User: A lone tryptophan lies among the hydrophobic side chains at this site on the target, the archaeal heme-degrading monooxygenase HmoA.

The target sequence: MINVGLYYKVKPGHEKDFESTFGNVVKLLKSGDTGFIDGKLYREVDDPSEYMIYTEWKDLESFEKFIKMKEYHETVDYGKTILETTPRHKIFGSSA

The starting 76-residue minibinder: SEEEEELERELRELEREYRENMRELRELYREYGVDPSSPKLPPEALQKIFSAIFYLMMLSAMIQSVRRRLREVRRQ

A model of the two together, with the target as the first chain:
């Protein structure tokens, strides 16, 4: 088991959306066969726009495999989202 | 409507941010020579790349949420 920490500064006014979205992203990661175990969101006491995310992974091999394959998966998911709203829009820039 | 226009503006902003961050992720992949067969990555590369990936997942989920709300507004 390994732990990976992430740090983000969220644009003012987007804090609630970030917090609710985090839960959905964790559920998505848990539903995959990626070796992701869990994620926790922490907000800075002194600066409410600053967040730390603590993630747990089965092992380094699973984490590295996820990293190497992620652009492929993200391109597919983003393409589905784009196609619903922009008929003439092609995702050349986002599909690598 | 005013609500519809606001959601459309938010959606365009999120989509622009997604494209910018996706471009940055591709640049990181190129910088470190990342593909499914590449050698093991240094810890700092793993951290930078994962941070970018996770943020893109967050943006994707926010875009989907705004699109859902936009569809509801347009049905009324």
């Amino acid at each position: 088991m390994i732990n990976v920490g992430l740090y983000y500064k969220v644009k003012p006014g987007h804090e609630k959306d970030f917090e609710s979205t985090f839960g959905n992203v964790v559920k998505l990661l848990k539903s995959g066969d990626t070796g992701f175990i869990d994620g926790k969101l922490y907000r800075e006491v002194d600066d409410p726009s600053e967040y730390m995310i603590y993630t747990e992974w089965k092992d380094l091999e699973s984490f590295e495999k996820f990293i190497k394959m992620k652009e492929y998966h993200e391109t597919v998911d983003y393409g589905k989202t784009i196609l619903e709203t922009t008929p003439r829009h092609k995702i050349f820039g986002s599909s690598a | 409507s005013e609500e519809e226009e606001e959601l459309e503006r938010e959606l365009r902003e999120l989509e622009r941010e997604y494209r910018e961050n996706m471009r940055e992720l591709r640049e990181l992949y190129r910088e470190y020579g990342v593909d499914p067969s590449s050698p093991k990555l240094p810890p700092e590369a793993l951290q930078k790349i994962f941070s970018a990936i996770f943020y893109l997942m967050m943006l994707s989920a926010m875009i989907q949420s705004v699109r859902r709300r936009l569809r509801e507004v347009r049905r009324q």

How do they meet?

Advisor: Every structure and outcome here is predicted, and none is measured. The binder's second helix sets F50 against that tryptophan, target W57, and F54 against target L6, Y8 and F22. The preceding binder loop runs past target E64 and K68.

User: True or false: binder edit S51H strengthens predicted binding.

Advisor: True, predicted binding improves. Histidine keeps serine's backbone hydrogen bond to target Y8, adds one to the backbone of target Y7, and rests against L6 and Y8. This fuller grip on the strand probably explains the gain. The variant becomes the template, the design on which edits are made.

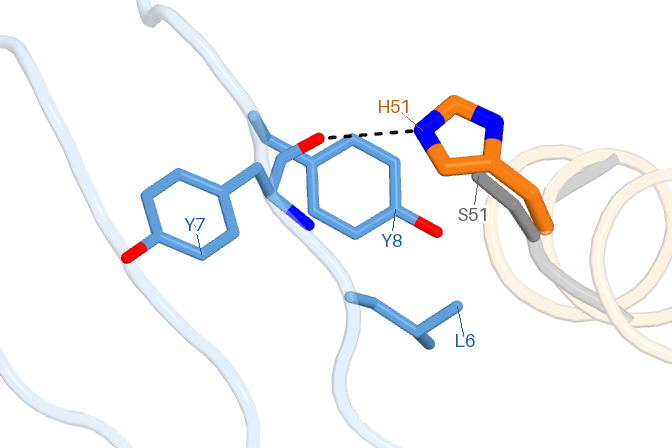
S51H beside target L6, Y7 and Y8, with the old side chain gray, the new one orange and target residues blue. These views use one predicted model apiece and draw its polar contacts as dashes; the text follows the consensus of the predictions, so the two can differ.

User: Could you say whether D35T is favourable?

Advisor: It is predicted to be neutral, so the template stays. Aspartate and threonine alike only graze target K68 from the loop.

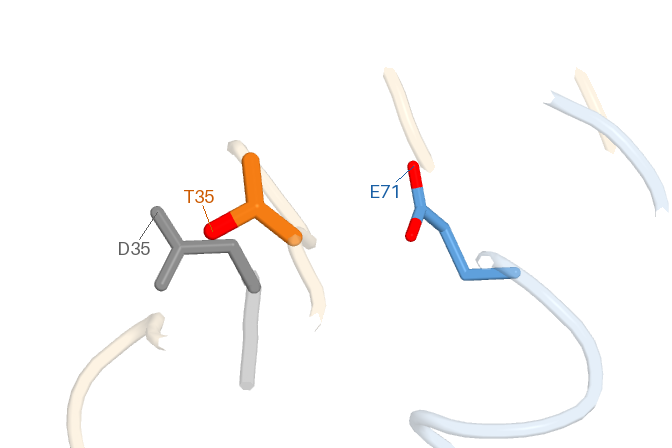
D35T with target E71.

User: Does L46F strengthen modelled binding?

Advisor: No, modelled binding gets far weaker. Leucine lies against target F63, E64 and I67, whereas phenylalanine meets I2, V4, L60 and F63. The binder shifts, gaining contacts through its P39 but losing hydrogen bonds to target G5 and K68. The ring may be too bulky here.

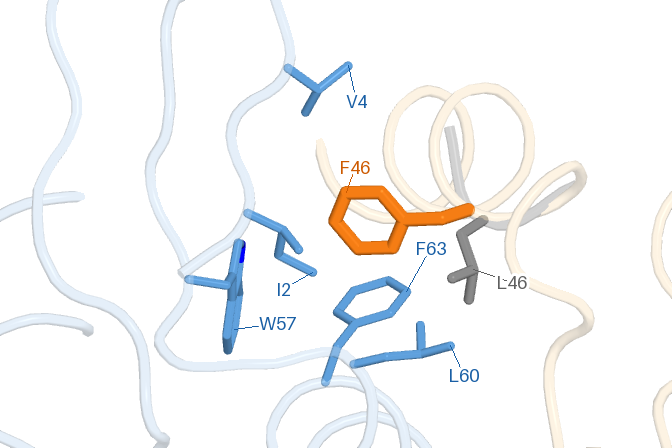
L46F near target I2, V4, L60 and F63, with the old binder laid onto the new pose.

User: How does D35W+M57R affect recognition of the target?

Advisor: Predicted recognition suffers greatly. Binder position 35 still only brushes target K68. Methionine's packing against target V25, L29 and K70 gives way to arginine's salt bridges with E71 and E74, and binder I53 leaves target F66 and I67 as the pose moves. Lost hydrophobic packing is a plausible cause, though neither edit is tested alone.

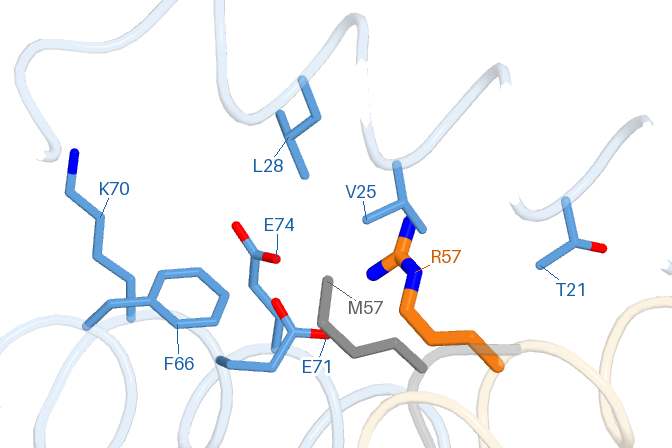
M57R with target V25, K70, E71 and E74.

User: What would you expect I49Y+I53V to do to binding?

Advisor: Probably weaken it severely. In the template, both isoleucines touch target I67, and binder I53 also meets target F66 and K70. The variant has no reliable predicted placement, so its contacts cannot explain the loss.

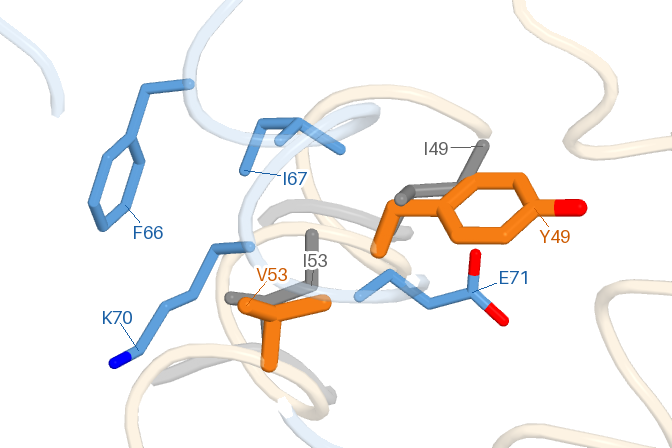
I49Y+I53V with target F66, I67, K70 and E71.

User: True or false: L41Y strengthens computed binding.

Advisor: False; computed binding gets weaker. Tyrosine leans on target K68, but the backbone hydrogen bond that leucine makes to target E64 is gone, which may loosen the loop.

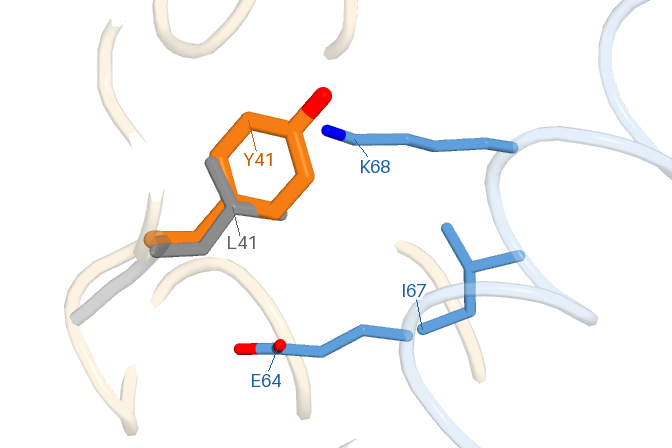
L41Y with target E64, I67 and K68.

User: Is K40P+A61G a favourable change?

Advisor: Yes, it is predicted to be favourable, and both edits join the template. Binder position 40 only skims target E64 and K68 before and after, while position 61 keeps a faint touch on target T21 and loses one on V25. The pose shifts, but these contacts do not explain the gain. Proline might stiffen the loop, though neither edit can be credited separately.

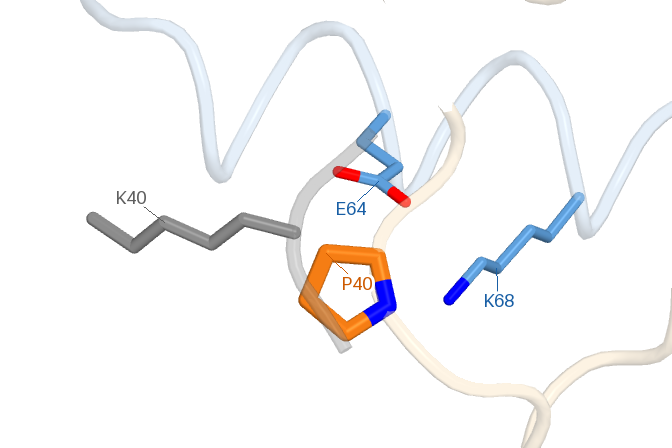
K40P with target E64 and K68.

User: Does Y29K+M58F strengthen predicted binding?

Advisor: No, predicted binding gets much weaker. Lysine lacks tyrosine's hydrogen bonds to the backbone of target I67 and E71. Phenylalanine keeps methionine's contacts with target F18, T21 and F22 but trades target V25 for target I53. The binder moves, and its F54 and M62 lose target L29 and F18, respectively. Either edit could be responsible.

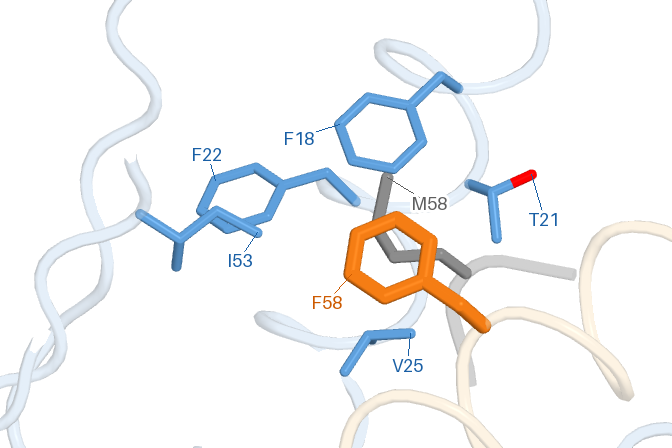
M58F among target F18, T21, F22, V25 and I53.

User: What is the effect of P39Q+M57V on recognition?

Advisor: Modelled recognition suffers. Glutamine preserves proline's backbone hydrogen bond to target K68. Methionine spans target V25 and L29, but valine reaches only V25, and binder F54 also loses L29 in the altered pose. Valine may be too short, although removing the proline could matter too.

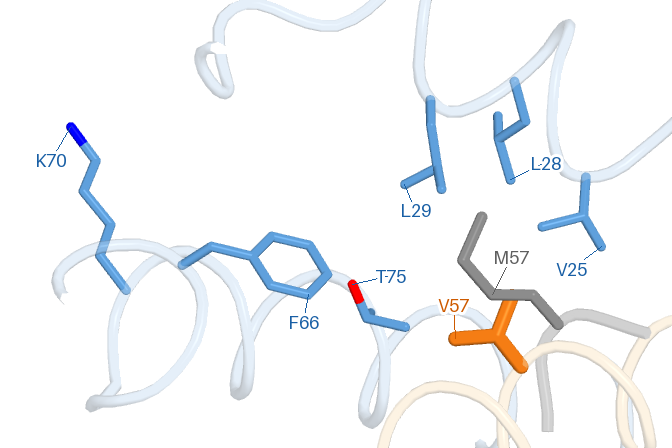
M57V with target V25, L28 and L29.

User: What should L41E+F50W do to binding strength, if anything?

Advisor: Probably nothing, as predicted binding is about level, and the template stands. Glutamate retains the backbone hydrogen bond to target E64 but drops leucine's contact with K68. Tryptophan fills the same pocket as phenylalanine and adds a hydrogen bond to target T55, while a shift takes binder I53 off target F66. Gains and losses may cancel.

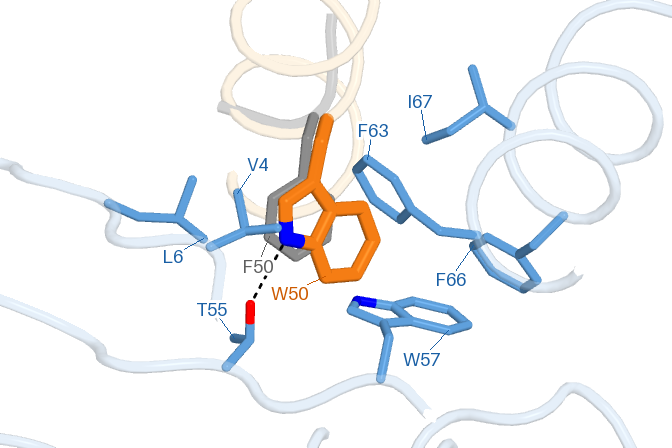
F50W among target V4, L6, T55, W57, F63, F66 and I67.

User: True or false: F54Y strengthens modelled binding.

Advisor: False; modelled binding gets far weaker. Phenylalanine nestles among target L6, Y8, F22, V25, L29 and I53, whereas the tyrosine variant cannot be placed with confidence. A likely reason is the cost of burying a hydroxyl in this hydrophobic pocket.

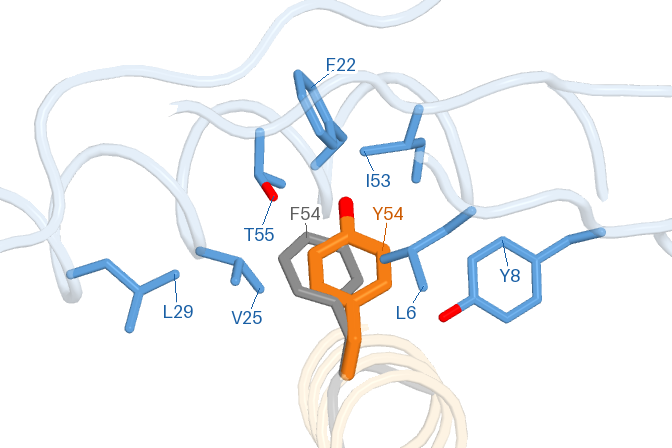
F54Y laid onto the earlier design's pose, among target L6, Y8, F22, V25, L29 and I53.

User: Would Y18L be favourable for binding?

Advisor: It is predicted to be neither favourable nor harmful, and is not kept. Tyrosine touches target F92, while leucine, in a shifted pose, meets target G79, I82 and L83. Binder E15, R19 and M22 gain contacts there too, so the first helix seems to swap one patch for a comparable one.

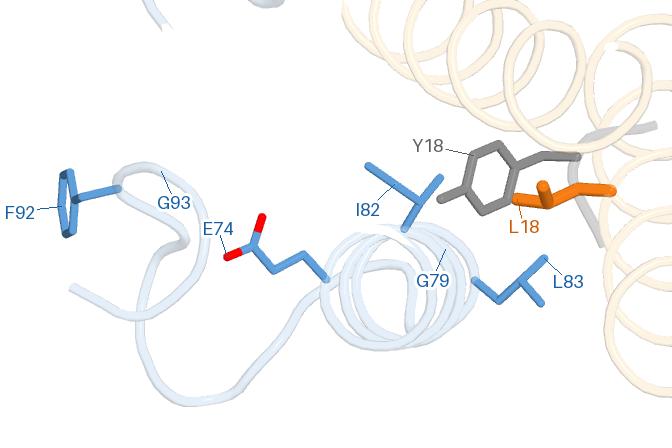
Y18L with target G79, I82, L83 and F92.

User: Does P36S+L46F strengthen computed binding?

Advisor: No, computed binding falls sharply. Proline rests on target Y72, while serine merely grazes K68. Phenylalanine here keeps leucine's partners, target F63, E64 and I67, yet the pose moves. The loss echoes L46F alone, leaving serine's share unclear.

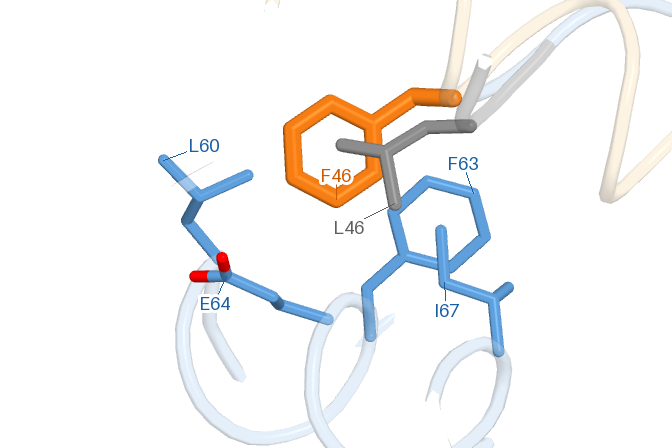
L46F with target L60, F63, E64 and I67.

User: How does recognition respond to L46F+M62V?

Advisor: Predicted recognition suffers badly. Phenylalanine again retains leucine's partners. Methionine covers target D17, F18 and T21, but valine reaches only D17, and binder F54 slips off target L29 as the pose changes. Since L46F is so costly by itself, the effect of M62V is uncertain.

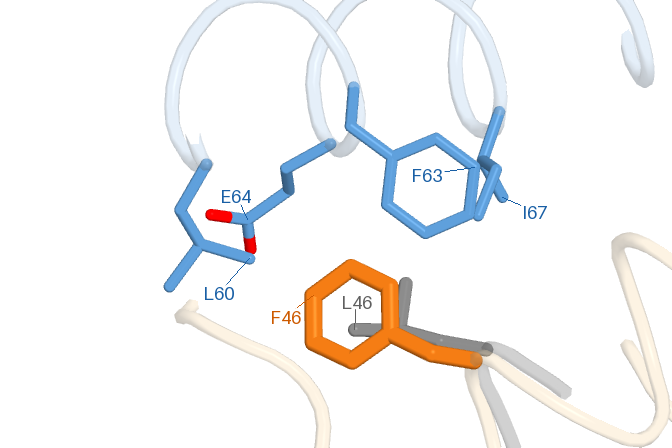
L46F beside target L60, F63, E64 and I67.

User: What would you expect L14Y+H51Y to do to binding?

Advisor: Probably weaken it, going by the prediction. Binder Y14 forms a hydrogen bond to target H14, which leucine hardly reaches. Binder Y51 keeps histidine's contacts with target L6 and Y8 but lacks its hydrogen bond to the Y7 backbone, and the pose shifts. That missing bond may outweigh the new one, though the edits are not separated.

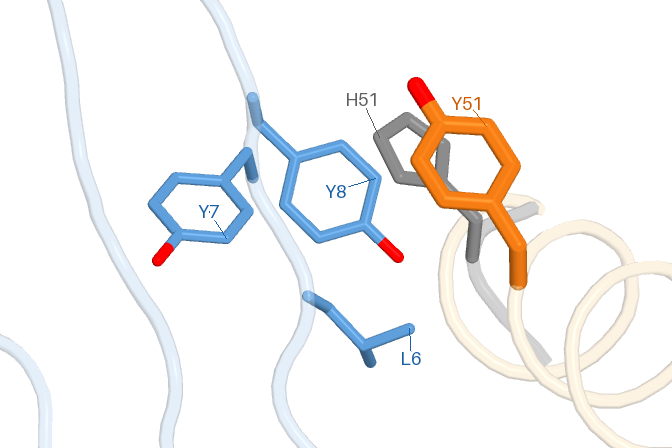
H51Y with target L6, Y7 and Y8.

User: True or false: D35T+Q47H strengthens predicted binding.

Advisor: True, predicted binding improves, and both edits enter the template. Binder position 35 still scarcely meets target K68, and histidine, like glutamine, hydrogen-bonds to the backbone of target G5. The pose adjusts, bringing binder E13 against target K11. D35T alone is neutral on an earlier template, which points tentatively to Q47H, though the unchanged local contacts do not show why.

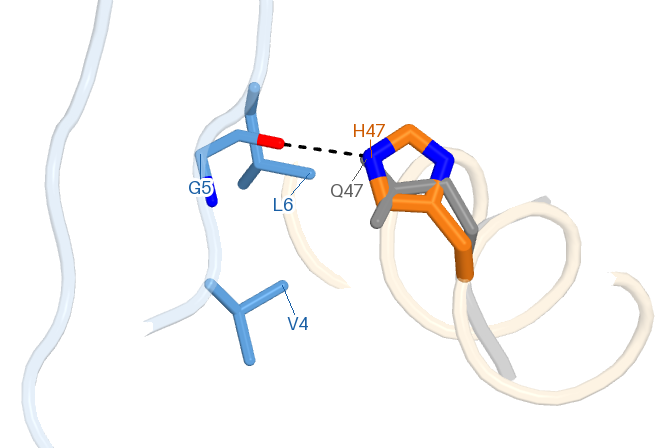
Q47H with target V4, G5 and L6.

User: Which design is best overall?

Advisor: The one carrying D35T+K40P+Q47H+S51H+A61G, which is predicted to bind far better than the start, with a confidently modelled interface.

Its sequence: SEEEEELERELRELEREYRENMRELRELYREYGVTPSSPPLPPEALHKIFHAIFYLMMLSGMIQSVRRRLREVRRQ

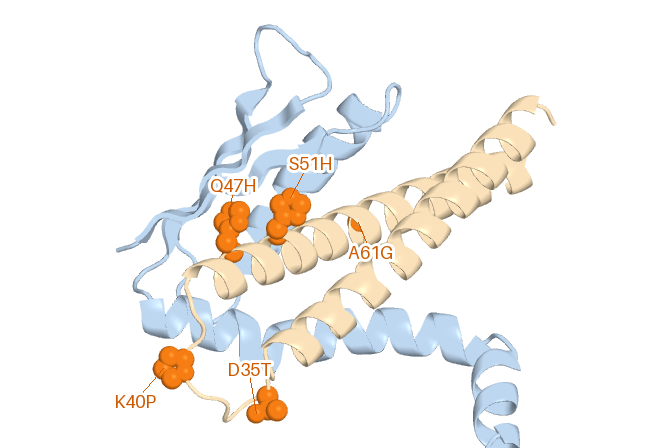
The final complex, with the target pale blue, the binder pale orange and side chains that differ from the start as orange spheres.

User: What does this target want from a binder?

Advisor: The predictions favour a hydrophobic face on the second helix. Binder position 50 suits an aromatic ring beside target W57, with tryptophan tolerated alongside L41E. Position 54 suits phenylalanine and position 46 leucine. Isoleucines at 49 and 53 cover target I67, and flexible methionines at 57, 58 and 62 line the target helix bearing F18, T21 and V25.

Around that core, they favour hydrogen bonds involving the backbone: binder H47 and H51 to the target strand at G5, Y7 and Y8, binder Y29 to target I67, and the binder loop to target E64 and K68. Binder P40 and G61 are favoured as a pair, while positions 18 and 35 allow some variation.

They argue against binder edits L46F, F54Y and L41Y, each of which enlarges a hydrophobic side chain. Less certainly, because the edits come in pairs, they also disfavour replacing those methionines or isoleucines, or giving up the hydrogen bonds of binder Y29 and H51.